# Substitutions in a nanobody against a DUF493 protein

The starting design was a 123-residue nanobody modelled against a DUF493 domain-containing protein from Bacteroidota.

Target sequence: MKDVFEGLKEKLQDQEWPAVYFFKFVCPNDNETVAKVVAHFNEESEIEYHNSRTGKYVSVSVKELMLDVDSIIDIYQKVATIKGVIAL

Starting design: EVQLVESGGGLVKPGGSLRLSCAASGRTFDDSIMAWFRQAPGKEREFVSAILPDGSTEYADSVKGRFTISRDNAKNSLYLQMNSLRAEDTAVYYCAAARDPFFLTAPRAWDYWGQGTLVTVSS

Predicted complex (target, then binder):
């Protein structure tokens, strides 16, 4: 797999950690897929859900305290294995 | 395989408007996620906007409220309406397509690219 996160990692290393990081994903609107995505986050994290205009997709927005850049990239890599999920 | 051809670039004054078109050839346009990227001289290619097969849209913060992405599946075409143009919008604009671009803003996530169309915003 090409490292699509190379540029993001470089940008994130320029700021101080730990910090709250804002994740946003667009998922197929089905409970199993959404559950797979949210399972990677702390149960106490702030999660917001918004349906797309057609209802075919749901956006999942998560604010979570992240200790370092590597932990952010690790979450992206794990979520990338979930079919149909798009990160913003 | 998809081929993408941009058109509609040109010279426009600040505050002006321009509409870019991208003609796609290939059978799976309807299923593709489509995007516009741009590259200013000396800068890296940056995300502008994307549109999903169902018409859902995403925009970079720098263009929100000024640019509108749209698609016409019957004509296999992607459009970018650019209003309230600024000097900093000067760039070569690229059309891109992918079925599953996991990270929308990363150029490496996109499978197909056009050759680009130049937009110059100058007094």
């Amino acid at each position: 797999m090409k490292d699509v996160f190379e540029g993001l990692k470089e940008k994130l290393q320029d700021q101080e950690w730990p910090a709250v990081y804002f994740f946003k994903f667009v998922c197929p609107n089905d409970n199993e897929t959404v559950a797979k995505v949210v399972a990677h986050f702390n149960e106490e994290s702030e999660i917001e859900y918004h349906n797309s205009r057609t209802g075919k997709y749901v956006s999942v927005s998560v604010k979570e305290l992240m200790l370092d850049v590597d932990s952010i990239i690790d979450i992206y890599q794990k979520v990338a294995t979930i079919k149909g999920v798009i990160a913003l | 395989e998809v081929q993408l051809v941009e058109s509609g670039g040109g010279l426009v004054k600040p505050g002006g408007s321009l509409r870019l078109s991208c003609a796609a050839s290939g059978r799976t346009f309807d299923d593709s996620i489509m995007a516009w990227f741009r590259q200013a001289p000396g800068k890296e290619r940056e995300f502008v906007s994307a549109i999903l097969p169902d018409g859902s849209t995403e925009y970079a913060d720098s263009v929100k409220g000024r640019f509108t992405i749209s698609r016409d599946n019957a004509k296999n075409s992607l459009y970018l309406q650019m209003n309230s143009l600024r000097a900093e919008d000067t760039a070569v604009y690229y059309c891109a397509a992918a079925r599953d671009p996991f990270f929308l803003t990363a150029p490496r996530a996109w499978d197909y690219w056009g050759q680009g169309t130049l937009v110059t915003v100058s007094s």

The binder's CDR3 lay on a hydrophobic patch. Its F102 sat among target F5, Y76, V79, A80, V85 and A87, with binder F103 and L104 alongside, and the backbones of F102 and L104 hydrogen-bonded to that of target A87. In CDR2, L52 and D54 met target Y57, and E58 reached target L88.

All structures and binding effects here are model predictions and may differ from what experiments would show. Numbering is sequential along each chain and follows no antibody scheme. Each design was made from, and compared with, the best binder so far, called the template.

## 1. F to I at position 103

Swapping in I for F at position 103 left an equally good predicted binder, so the template stayed. The ring had touched target F5, L8, A87 and L88, whereas isoleucine reached only V4 and F5. Binder D54 also lost its packing against target T54. An aromatic ring seemed dispensable at 103.

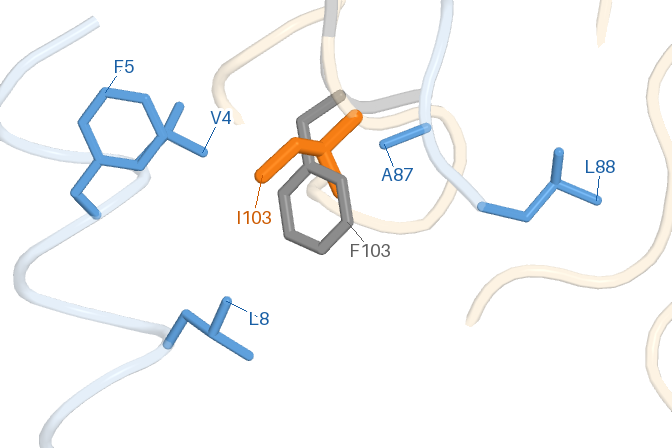
F to I at position 103, with the old side chain gray, the new one orange, and target V4, F5, L8, A87 and L88 blue. Dashes in these pictures mark polar contacts in a single prediction; the discussion ignores those that don't recur across predictions.

## 2. D to S at position 30 and S to E at position 56

There was reason to expect that D to S at position 30 with S to E at position 56 made binding stronger, and this design became the template. Position 30, in CDR1, had no stable target contact in either form. In CDR2, S56 had only grazed target S52 and Y57, while the longer glutamate rested against S52 and hydrogen-bonded to the backbone of R53. That bond may have helped, but neither substitution was tested alone.

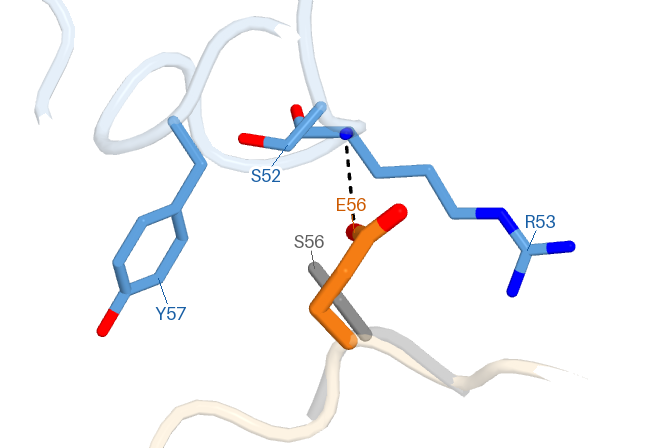
S to E at position 56, with target S52, R53 and Y57.

## 3. E to Q at position 58

The design with E to Q at position 58 was judged equivalent in predicted binding and was not kept. Glutamine preserved the contact with target L88 but, being neutral, gave up a salt bridge to target K24. The bridge apparently added little, perhaps because pairing charges costs them some hydration.

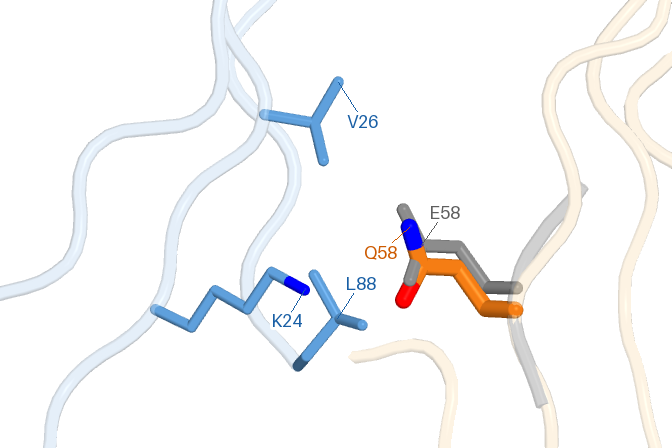
E to Q at position 58, with target K24, V26 and L88.

## 4. F to L at position 103

The mutant with F to L at position 103 was predicted to bind more avidly and became the template. Leucine retained target F5, A87 and L88 while losing L8 and Y76, so the contacts alone did not explain the gain. Leucine branches farther from the backbone than isoleucine and is smaller than phenylalanine, and it may have fitted more comfortably than either.

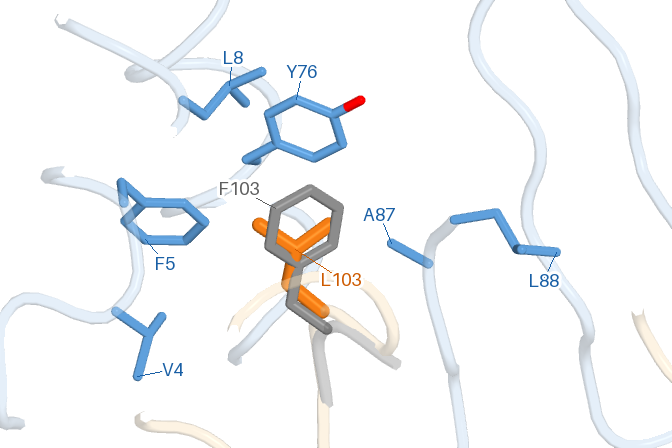
F to L at position 103, with target F5, L8, Y76, A87 and L88.

## 5. A to K at position 106

A to K at position 106 left the binder's modelled hold far looser, and alanine was retained. Both residues touched target V4, but lysine brought a positive charge near target K11. Elsewhere in CDR3, L103 traded target L88 for V4, and R108 lost a salt bridge to target E6. Repulsion and added bulk plausibly disturbed the loop, outweighing any relief from separating binder E44 and target E10.

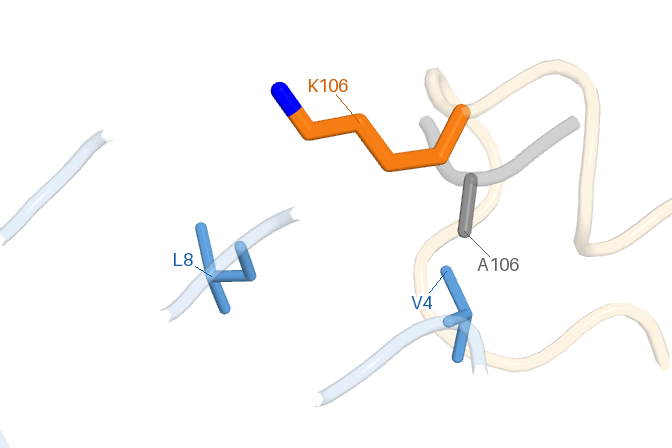
A to K at position 106, with target V4 and L8.

## 6. R to Q at position 108

R to Q at position 108 was expected to leave affinity intact, and the template stood. Glutamine lay against target V4, as arginine had, but lacked the salt bridge to target E6. Losing that bridge was therefore unlikely to be the main trouble in the preceding design.

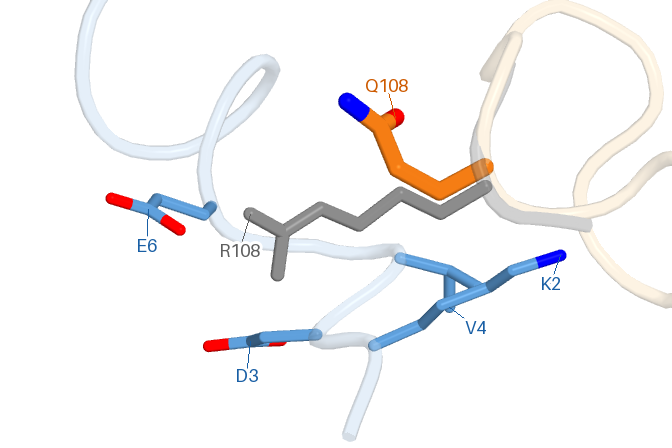
R to Q at position 108, with target K2, D3, V4 and E6.

## 7. F to P at position 102 and L to N at position 103

Introducing F to P at position 102 and L to N at position 103 gave a far weaker predicted binder, which was discarded. The old pair had covered the hydrophobic patch around target F5 and A87, but the new design could not be placed reliably. Proline lacks a backbone NH and restricts loop shape, while asparagine is a polar partner for a nonpolar surface. Either could have been responsible.

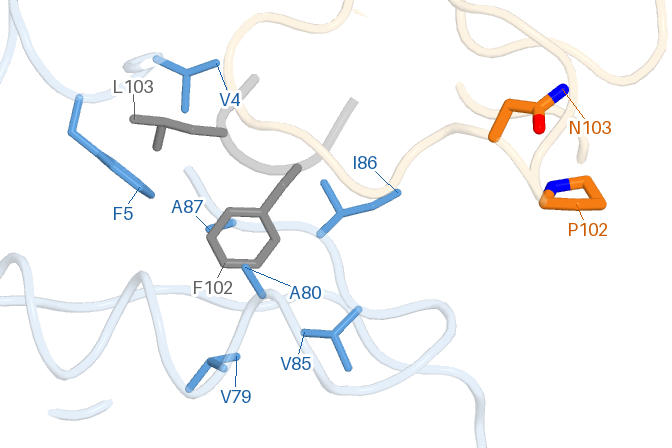
F to P at position 102 and L to N at position 103, laid onto the template's pose, with target F5, V79, A80, V85 and A87.

## 8. E to M at position 56

There was reason to expect that E to M at position 56 made binding neither stronger nor weaker, so glutamate stayed. Methionine lost the hydrogen bond to target R53 but kept S52 and added V26 and Y57. Nonpolar contact may have compensated for the missing bond.

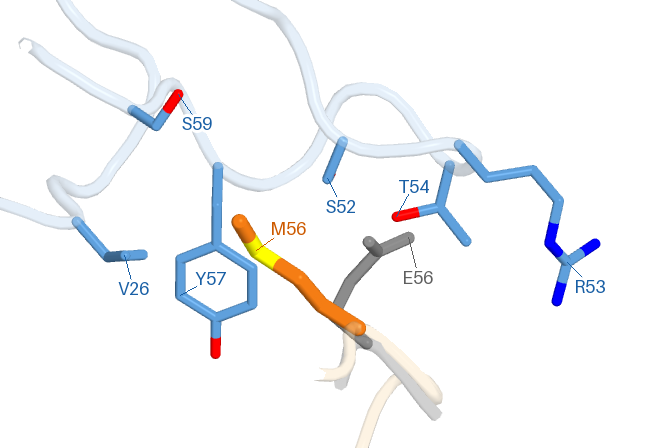
E to M at position 56, with target V26, S52, R53 and Y57.

## 9. F to W at position 102 and L to E at position 103

The design with F to W at position 102 and L to E at position 103 was judged far worse in predicted binding and was dropped. The binder shifted on the target. Its W102 left the hydrophobic patch for target P28, N29 and Y57, bonding to the backbone of K56 instead of A87, and its E103 found no lasting partner. Binder A106 and R108 lost target V4, although binder L52 gained target V26. The patch may have excluded the larger ring, the charge or both.

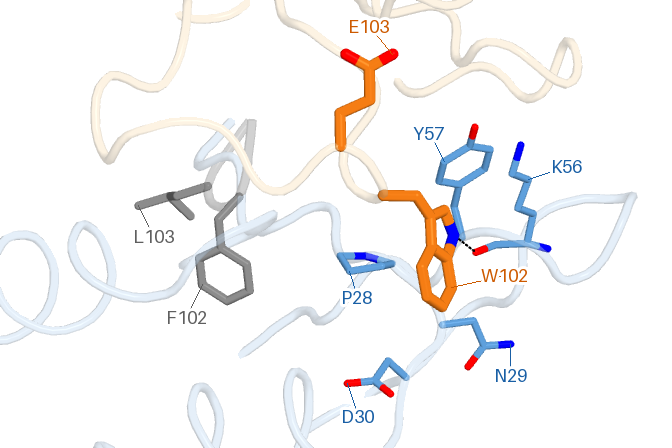
F to W at position 102 and L to E at position 103, with the old binder laid onto the new pose beside target P28, N29, K56 and Y57.

## 10. E to D at position 56 and L to N at position 103

The mutant with E to D at position 56 and L to N at position 103 was predicted to bind far less avidly and was set aside. In the template, these positions had met target S52 and R53, and target F5, A87 and L88, respectively. The mutant's placement was too uncertain to assign contacts. Asparagine at 103 was shared with design 7, which cast suspicion on it without clearing the shorter acid at 56.

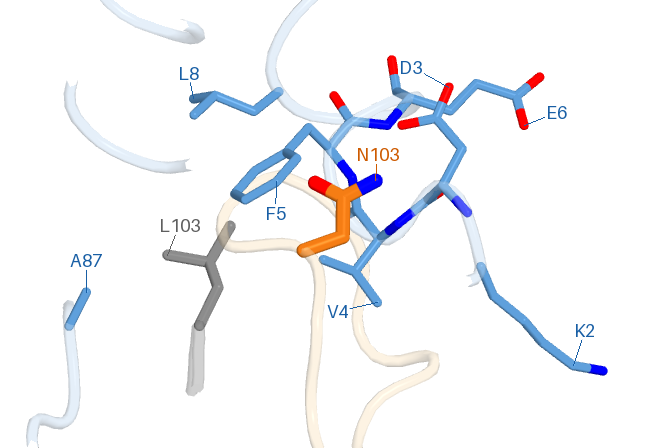
L to N at position 103, laid onto the template's pose, with target V4, F5, L8 and A87.

## 11. L to F at position 104

L to F at position 104 left the computed hold far looser, so leucine remained. Phenylalanine kept the contacts with target I86 and L88 and the backbone bond to A87, but neighbouring binder L103 lost target L88. The rigid ring may have crowded the loop, although this modest change in contacts did not fully explain so large a drop.

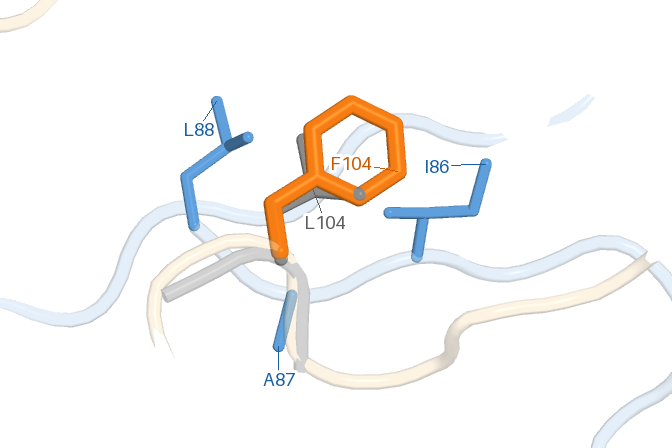
L to F at position 104, with target I86, A87 and L88.

## 12. R to L at position 108

R to L at position 108 was expected to preserve affinity, and the template was unchanged. Leucine kept the contact with target V4 and lost the bridge to E6. Charged, polar and nonpolar residues had now fared alike here, suggesting that charge mattered little.

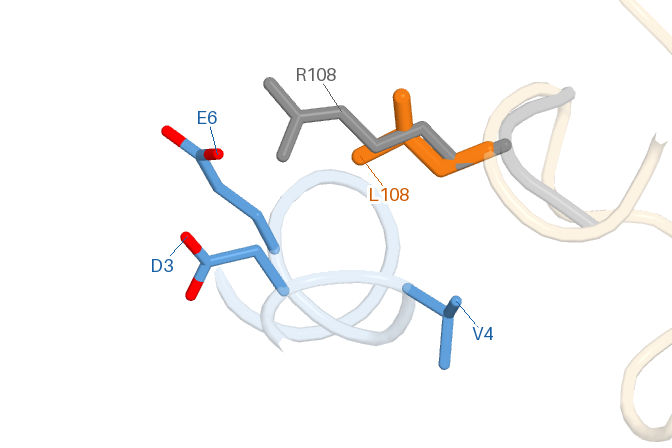
R to L at position 108, with target D3, V4 and E6.

## 13. A to G at position 109

Swapping in G for A at position 109 left an equally good predicted binder, which was not adopted. Both residues merely brushed target V4, so removing the methyl group probably sacrificed little at this edge of the interface.

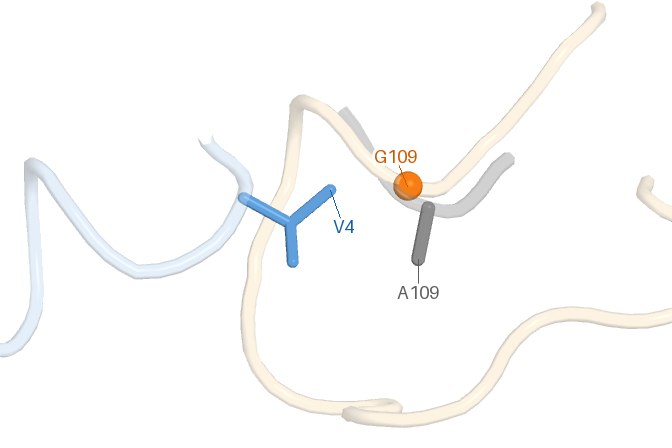
A to G at position 109, with target V4.

## 14. E to N at position 56

There was reason to expect that E to N at position 56 left binding about the same, and glutamate again stayed. The shorter asparagine only skimmed target S52, R53 and Y57, losing the hydrogen bond to the R53 backbone. This weakened the case for that bond as the source of the gain in design 2.

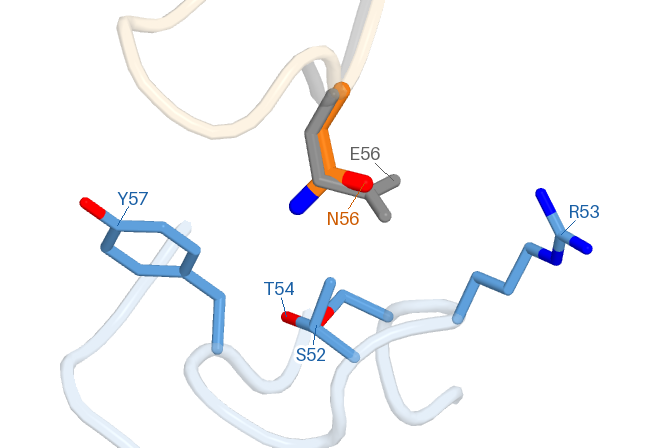
E to N at position 56, with target S52, R53, T54 and Y57.

## 15. F to M at position 102

The design with F to M at position 102 was judged worse in predicted binding, and phenylalanine was kept. Methionine preserved the backbone bond to target A87 and the contact with A80, but turned toward target M1 and V4, abandoning F5, Y76, V79, V85 and I86. Binder L103 gained target L8. A flexible hydrophobic chain apparently filled this site less well than the flat ring.

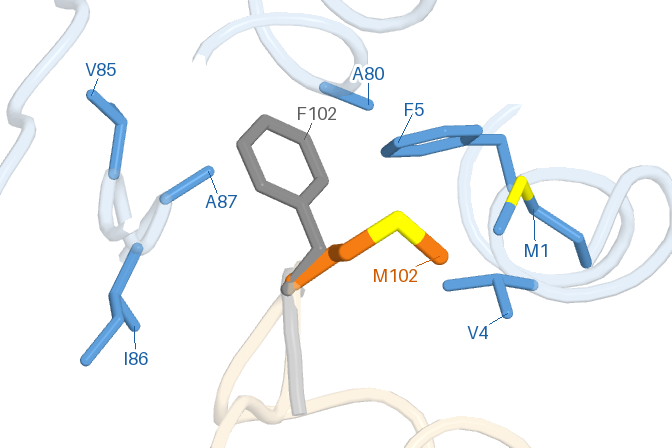
F to M at position 102, with target M1, V4, F5, A80, V85 and A87.

## 16. E to Q at position 58

The mutant with E to Q at position 58 was this time predicted to bind more avidly, and it became the template. Glutamine again lost the bridge to target K24 and kept L88, but now also reached V26. Binder D54 gained a hydrogen bond to target Y57, while binder E56 released target S52 and R53. A neutral amide may have suited the nonpolar V26 and L88 of the target once CDR2 settled differently. This design differed from design 3 only at position 103, so the benefit appeared to depend on context.

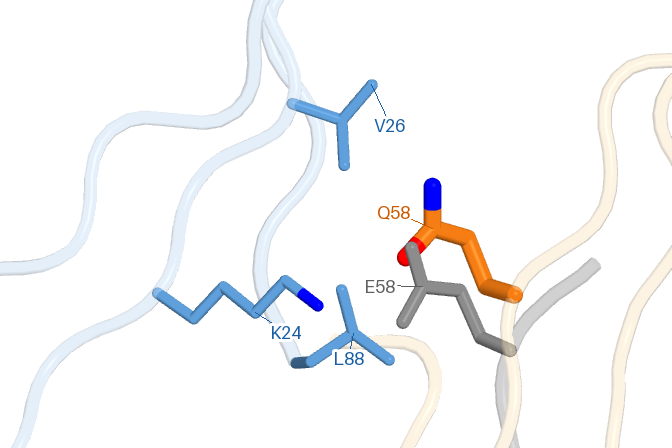
E to Q at position 58, with target K24, V26 and L88.

## What the target wants from a binder

Design 16 was the best overall, with far better predicted binding than the start. It carried D to S at position 30, S to E at position 56, E to Q at position 58 and F to L at position 103.

Final design: EVQLVESGGGLVKPGGSLRLSCAASGRTFSDSIMAWFRQAPGKEREFVSAILPDGETQYADSVKGRFTISRDNAKNSLYLQMNSLRAEDTAVYYCAAARDPFLLTAPRAWDYWGQGTLVTVSS

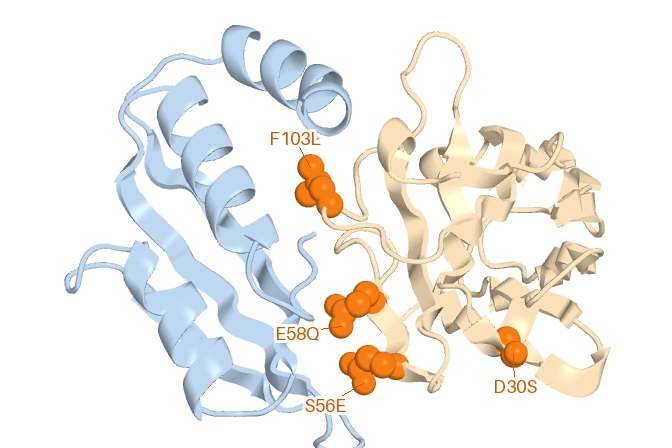
The final complex, with the target pale blue, the binder pale orange and the side chains that differ from the start as orange spheres.

The predictions favored a closely fitted hydrophobic run at binder positions 102 to 104, anchored by backbone bonds to target A87. They preferred phenylalanine at 102, among target F5, Y76 and V79, leucine over phenylalanine or isoleucine at 103, and leucine over phenylalanine at 104. Small, uncharged alanine suited 106. In CDR2, L52 and D54 supported the interface at target Y57, and glutamine was favored at 58 once leucine occupied 103. Positions 56, 108 and 109 tolerated every single substitution tried.

The predictions argued against methionine at 102, a ring at 104 and lysine at 106, near target K11. Designs with proline or tryptophan at 102, or a polar or charged residue at 103, also fared far worse, although those substitutions were only tested in pairs.